Target, a putative RNase H-like HicB family nuclease: MRYPIAIELGDEEHCYGVVVPDLPGCFSSGDSIDDAITNAHEAVMLHLESYLDQGLAFPKPLPIDEHRKNPEFDGWVWAMVSVDLSQLDDNVERVNITVPKRVLRVIDEGAKRAGENRSSFLAKAGLDAARVALEAAIK

Starting nanobody, numbered sequentially rather than by an antibody scheme: EVQLVESGGGLVQTGDSLRLSCAASGSIFSKAMLAWFRQAPGKQRELVARVSSGGRAYYADFAKVRFTISRDTAKQTVYLQMSSLRPEDTAVYYCAVFYGDNQYWGQGTQVTVSS

Computed backbone of the complex, before any changes:
């Protein structure tokens, strides 16, 4: 998923301001165009995490050509920020589950062989199984 | 470290004017994008206005005619001049500073507009 960003050019005394037109309230800045793009990526990720926390759908990005019609952005520079949706799941949440003792022992042995702890092994296995199930439902 | 202190809120009548102030500490003020947000009870926080480090301002549609954002770099203060206030402007108003990938928020100041 990719979001356009608009960058107001800075100078020695003013930073490069960033607006993400499709994400209201998502702003950042930088000391150069490259720095502004890097900082905008982190700002976009944080903003989208807030949408996930609220159970909201992500706004669909419009093309740069549509946003350029807004005279607010006259003279601004445009770039794209790519969002890796898998990175939005980096927050850790504690959950309690009940697992049969026999099954848990097999899980722990598998995790040990994989060089992982219980939590990491379960999360990876659960994600893989969920992805397969979601792909089957789409067909 | 940035600390933000809003002031100027209060109870006013429909049609009144009010000026909110936000004093910032720290060295990043002149390089930051500054904004005012508001949150009415039971509603999501929404942008009111922003001003870039270069001085360009942007306003939400409801604010374009009635509100003015400005900054005073020497005093490290951002202002929101509100005029022709209406009951629907009742909210907690928050000052915000955006620098790099960081954001800083004030505690908010209550604005209440009675009919």
């Amino acid at each position: 998923m990719r979001y356009p960003i608009a960058i107001e050019l800075g100078d020695e005394e003013h930073c490069y301001g960033v607006v993400v037109p499709d994400l209201p309230g998502c702003f950042s800045s930088g000391d150069s165009i490259d720095d502004a793009i890097t900082n905008a990526h982190e700002a976009v990720m944080l903003h989208l995490e807030s949408y996930l926390d609220q159970g909201l759908a992500f706004p669909k990005p419009l093309p740069i050509d549509e946003h350029r019609k807004n005279p607010e952005f006259d003279g601004w520079v445009w770039a794209m920020v790519s969002v890796d949706l898998s990175q939005l799941d980096d927050n850790v949440e504690r959950v309690n589950i009940t697992v049969p003792k026999r099954v848990l022992r097999v899980i722990d042995e598998g995790a040990k062989r994989a060089g992982e702890n219980r939590s990491s092994f379960l999360a990876k296995a659960g994600l893989d199984a969920a992805r397969v199930a979601l792909e089957a439902a789409i067909k | 470290e940035v600390q933000l202190v809003e002031s100027g809120g209060g109870l006013v009548q429909t049609g009144d004017s009010l000026r909110l102030s936000c004093a910032a500490s720290g060295s990043i003020f002149s390089k930051a994008m500054l904004a005012w947000f508001r949150q009415a009870p039971g509603k999501q926080r929404e942008l009111v206005a922003r001003v870039s480090s270069g001085g360009r301002a942007y306003y939400a549609d409801f604010a374009k005619v009635r509100f003015t954002i400005s900054r005073d770099t020497a005093k490290q203060t951002v202002y929101l001049q509100m005029s022709s206030l209406r009951p629907e402007d009742t909210a907690v108003y928050y000052c915000a500073v955006f620098y790099g990938d960081n954001q800083y928020w004030g505690q908010g100041t209550q604005v209440t507009v009675s009919s």

All structures and binding effects described here, however plausible, are computed predictions rather than measurements.

## Variant 1: S53→R and G54→L

In the starting nanobody, the first reference, CDR2 residue S53 hydrogen-bonds to the backbone of target C15, and G54 grazes target H14. With S53→R and G54→L, predicted binding is weaker. The variant cannot be placed reliably on the target, so its contacts offer no explanation, and either mutation could be responsible.

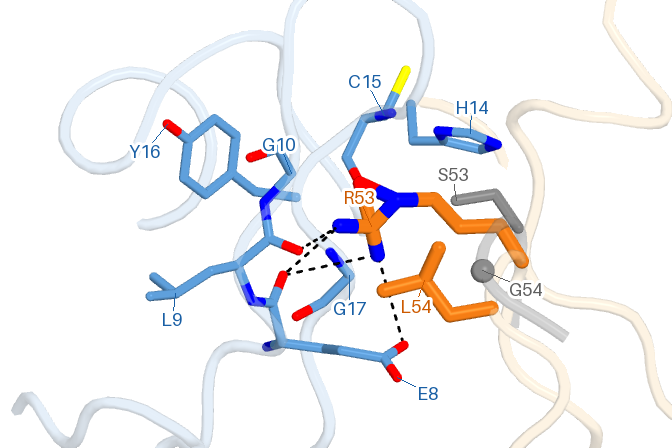
S53→R and G54→L near target E8, H14 and C15, with old side chains gray, new ones orange and target residues blue. Here and below, any dashes link polar atoms that lie close in one sampled model; the text counts only contacts that most of the models share.

## Variant 2: S53→A

S53→A removes the binder hydroxyl that bonds to the backbone of target C15. This is predicted to weaken binding. Again no dependable pose emerges, but the cost of so small a change suggests that the hydroxyl matters.

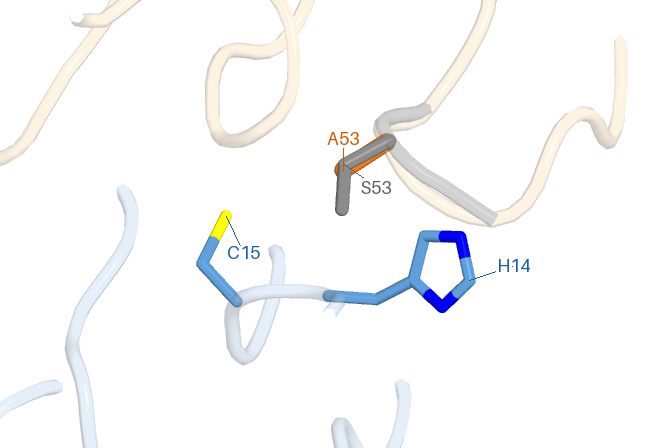
S53→A, overlaid on the reference pose, beside target H14 and C15.

## Variant 3: G54→S

G54→S adds a small side chain where the binder only brushes target H14. The mutation is predicted to be harmless but brings no gain and is not kept. The serine rests against H14 and hydrogen-bonds to target E8, perhaps only repaying the cost of displacing water.

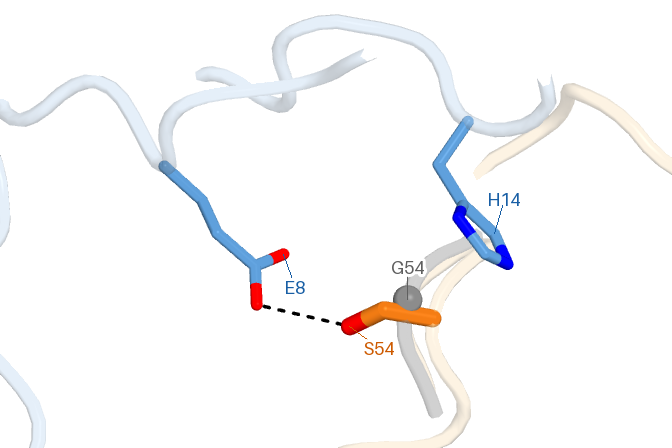
G54→S beside target E8 and H14.

## Variant 4: S52→H and R56→N

Binder S52 hydrogen-bonds to target E8, and R56 forms a salt bridge with it. After S52→H and R56→N, predicted binding is essentially unchanged, and the reference stands. Both new residues pack against E8 and hydrogen-bond to it, which may make up for the lost charge pair.

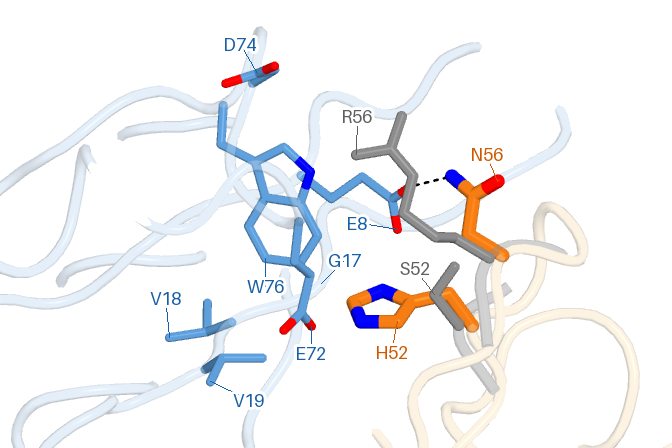
S52→H and R56→N with target E8, V19, E72 and W76.

## Variant 5: G100→K and D101→H

In CDR3, G100 hydrogen-bonds through its backbone to target S29, while D101 lies against target N39 and the like-charged E42. Together, G100→K and D101→H are expected to enhance affinity, and this variant becomes the reference.

K100 keeps the S29 bonds, adds a backbone bond to target S28, touches N39 and forms salt bridges with target D31 and D35. H101 contacts target N39, E42 and A43, while binder R50 leaves target V19. Adding a positive charge and removing a negative one probably both suit this acidic patch, though their shares cannot be separated.

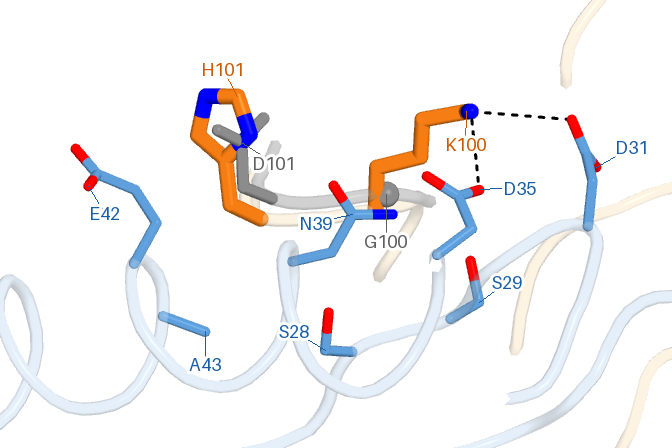
G100→K and D101→H with target S29, D31, D35, N39 and E42.

## Variant 6: K31→W and K100→E

K31→W replaces a CDR1 lysine that skims target C15 and S29, and K100→E reverses the charge paired with target D31 and D35. The predicted effect is negative, and no trustworthy pose results. Repulsion from the aspartates is plausible, but the bulky tryptophan may also contribute.

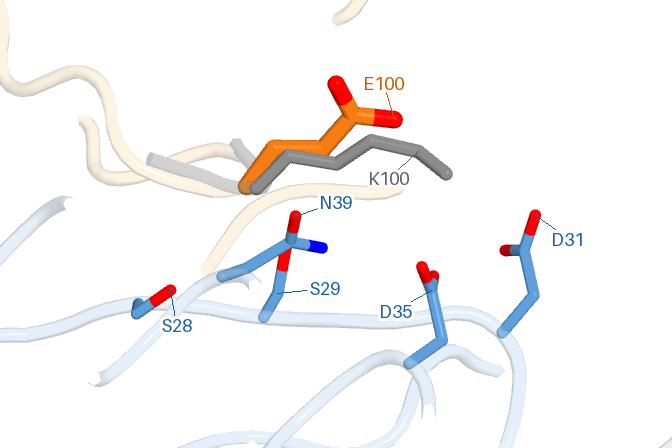
K100→E with target S29, D31, D35 and N39.

## Variant 7: Y58→F and F98→M

Binder Y58 rests against target E72, and binder F98 against target F27. Combining Y58→F with F98→M is predicted to be harmful. Both contacts persist. Elsewhere, binder R50 regains target V19, Q103 bonds to the backbone of target G25, and K100 loses its bond to target S28. The missing hydroxyl or the lost pairing of aromatic rings could explain the decline.

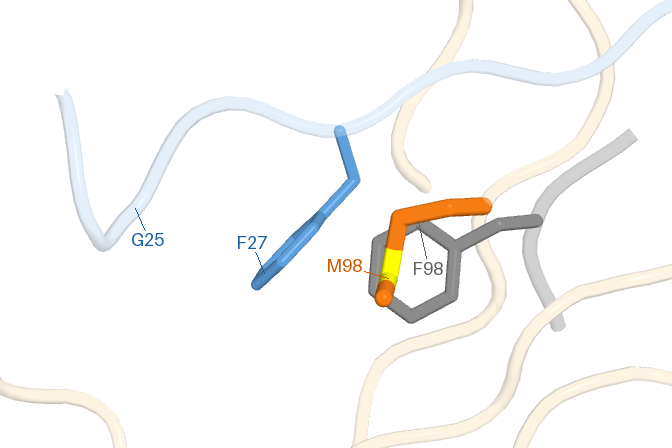
F98→M beside target G25 and F27.

## Variant 8: F98→Q

F98→Q puts a polar amide in place of the binder ring that meets target F27. It is expected to reduce affinity. The glutamine contacts target F27 and S28 and bonds to the F27 backbone, and binder A35, L47 and R50 also gain contacts. These additions apparently cannot replace ring-to-ring packing, an interpretation that also fits the methionine variant.

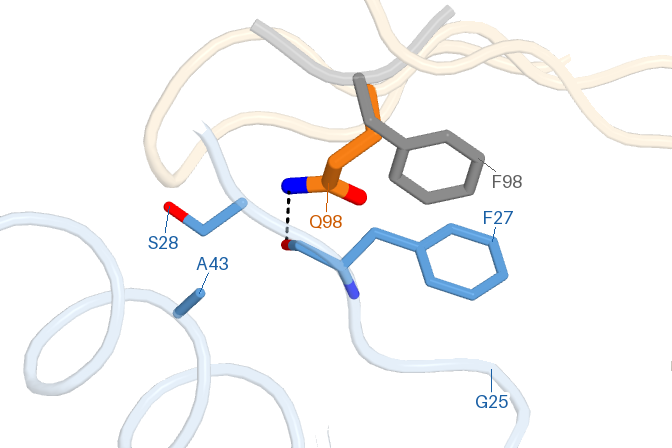
F98→Q with target G25, F27, S28 and A43.

## Variant 9: A32→S

A32→S adds a hydroxyl to a CDR1 residue in marginal contact with target C15. Predicted binding is stronger, and the mutation joins K100 and H101 in the reference. The serine itself still hardly reaches C15, but the backbone of binder K31 now bonds to target S29, and S53 settles against target H14. The benefit may therefore be indirect, through loop positioning.

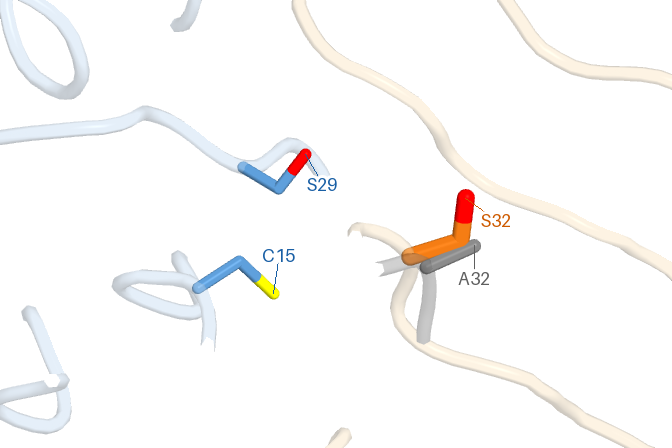
A32→S near target C15 and S29.

## Variant 10: S52→A and Y58→E

In this reference, binder S52 only grazes target E8, while Y58 still lies against target E72. S52→A with Y58→E is predicted to weaken binding. The alanine remains peripheral, whereas E58 brings a negative charge close to E72. Repulsion is the likelier cause, although neither mutation is tested alone.

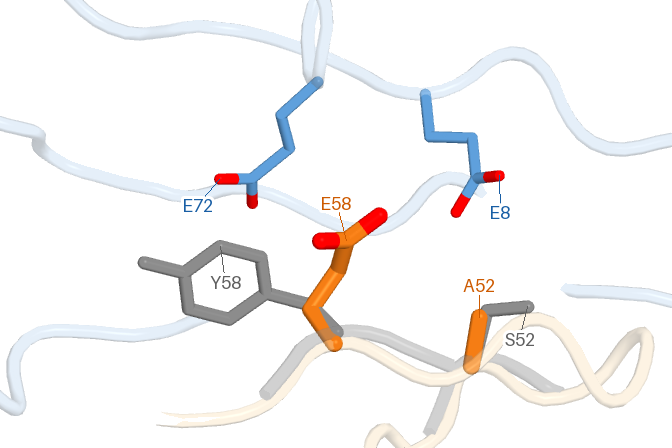
Y58→E and S52→A with target E8 and E72.

## Variant 11: S53→R and Y99→F

Binder S53 contacts target H14 and bonds to the C15 backbone, while Y99 brushes target S29. For S53→R with Y99→F, the predicted effect is negative.

R53 forms a salt bridge with target E8 and bonds to the L9 backbone, and F99 meets target C15. However, the binder shifts: K31 and M33 find new packing, but K31 and K100 lose backbone bonding to target S29, and Y58 leaves target E72. Accommodating arginine may cost more across the interface than it gains locally.

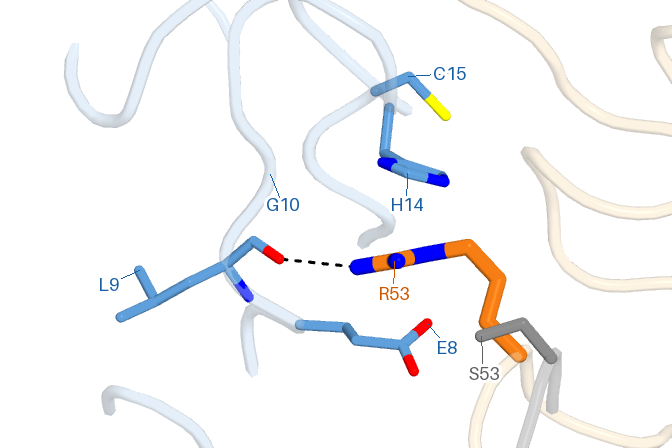
S53→R near target E8, L9, H14 and C15, with the reference binder overlaid on the new pose.

## Variant 12: S53→T

S53→T adds a methyl group to the binder serine lying against target H14 and bonded to the C15 backbone. Predicted binding is far weaker. Threonine retains the hydrogen bond but packs against C15 instead of H14. These contacts do not explain so large a loss, though the site may be too tight for a branched side chain.

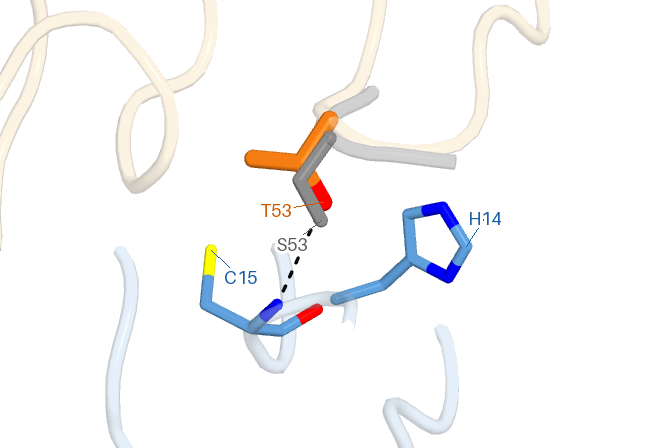
S53→T beside target H14 and C15.

## Variant 13: M33→I and N102→L

CDR1 residue M33 sits against target G17 and F27, while CDR3 residue N102 has no persistent target contact. M33→I and N102→L together are predicted to be helpful, and both enter the reference. I33 touches only G17 here, and L102 still makes no lasting contact. The contacts leave the gain unexplained, and neither mutation can be credited individually.

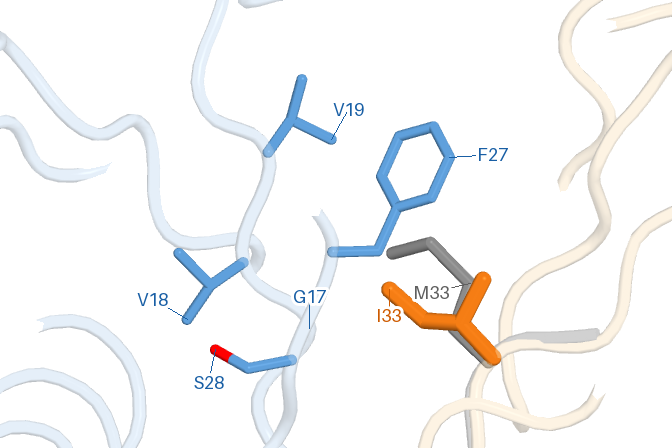
M33→I with target G17, V19 and F27.

## Variant 14: R56→T and Y99→H

Binder R56 now only skims target E8 and W76, as Y99 does target S29. R56→T with Y99→H is predicted to be neutral, so the reference is retained. Both new side chains remain marginal, which may explain the tolerance. Binder K31 trades its bond to target S29 for packing against target E13 and C15.

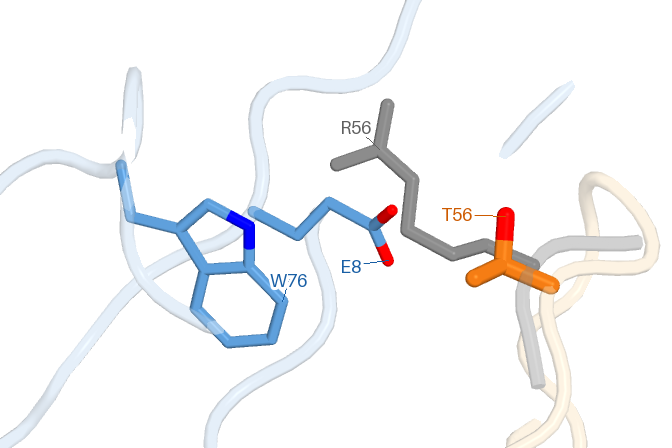
R56→T near target E8 and W76.

## Variant 15: G54→F and Y99→H

G54→F places a ring where the binder grazes target H14, and Y99→H again alters the residue brushing target S29. The pair is predicted to strengthen binding and is carried forward.

F54 spreads across target E8, L9, G10 and H14, while H99 stays peripheral. Binder K31 again exchanges its S29 bond for target E13 and C15, and adds a salt bridge to target D31. K100 loses contact with target N39. Surface burial by the new ring is a plausible cause, given the neutral result of variant 14, but G54→F is not tested alone.

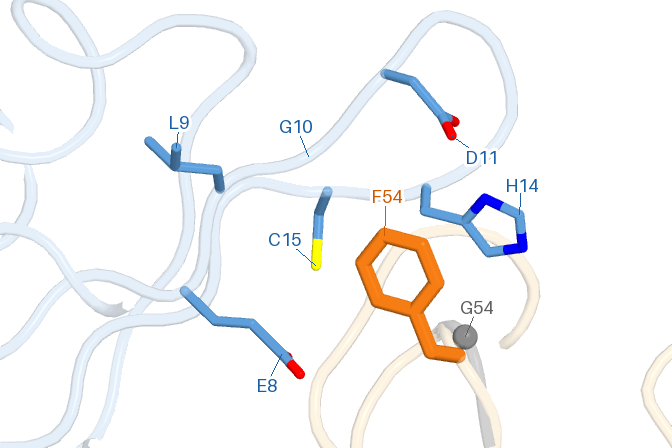
G54→F with target E8, L9, G10 and H14.

## Final design and target preferences

The best design overall is variant 15: EVQLVESGGGLVQTGDSLRLSCAASGSIFSKSILAWFRQAPGKQRELVARVSSFGRAYYADFAKVRFTISRDTAKQTVYLQMSSLRPEDTAVYYCAVFHKHLQYWGQGTQVTVSS

It carries A32→S, M33→I, G54→F, Y99→H, G100→K, D101→H and N102→L. Its predicted binding is far stronger than that of the starting nanobody, and its interface is modelled with confidence.

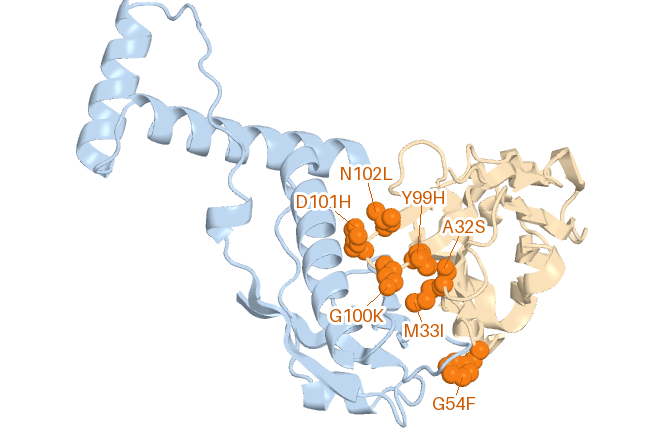
The final complex, with the target pale blue, the binder pale orange and side chains that differ from the start as orange spheres.

The predictions favor a binder that meets this target's acidic residues with positive or neutral side chains. Binder K31 and K100 pair with target D31, R50 with target E72, and the more replaceable R56 with target E8. H101 lies against target N39 and E42, Y58 against target E72, and the backbone at position 100 bonds to target S29.

They also favor hydrophobic cover for target F27, supplied by binder I33, L47 and an aromatic residue at 98, with F37 on nearby target G25. In CDR2, the preferred arrangement is a small, unbranched serine at 53, bonded to the target C15 backbone, beside a phenylalanine at 54. Serine at binder position 32 appears to help indirectly.

The predictions argue against replacing binder S53 or removing the ring at 98 and, less certainly because the evidence comes from paired mutations, against acidic residues at 58, 100 and 101.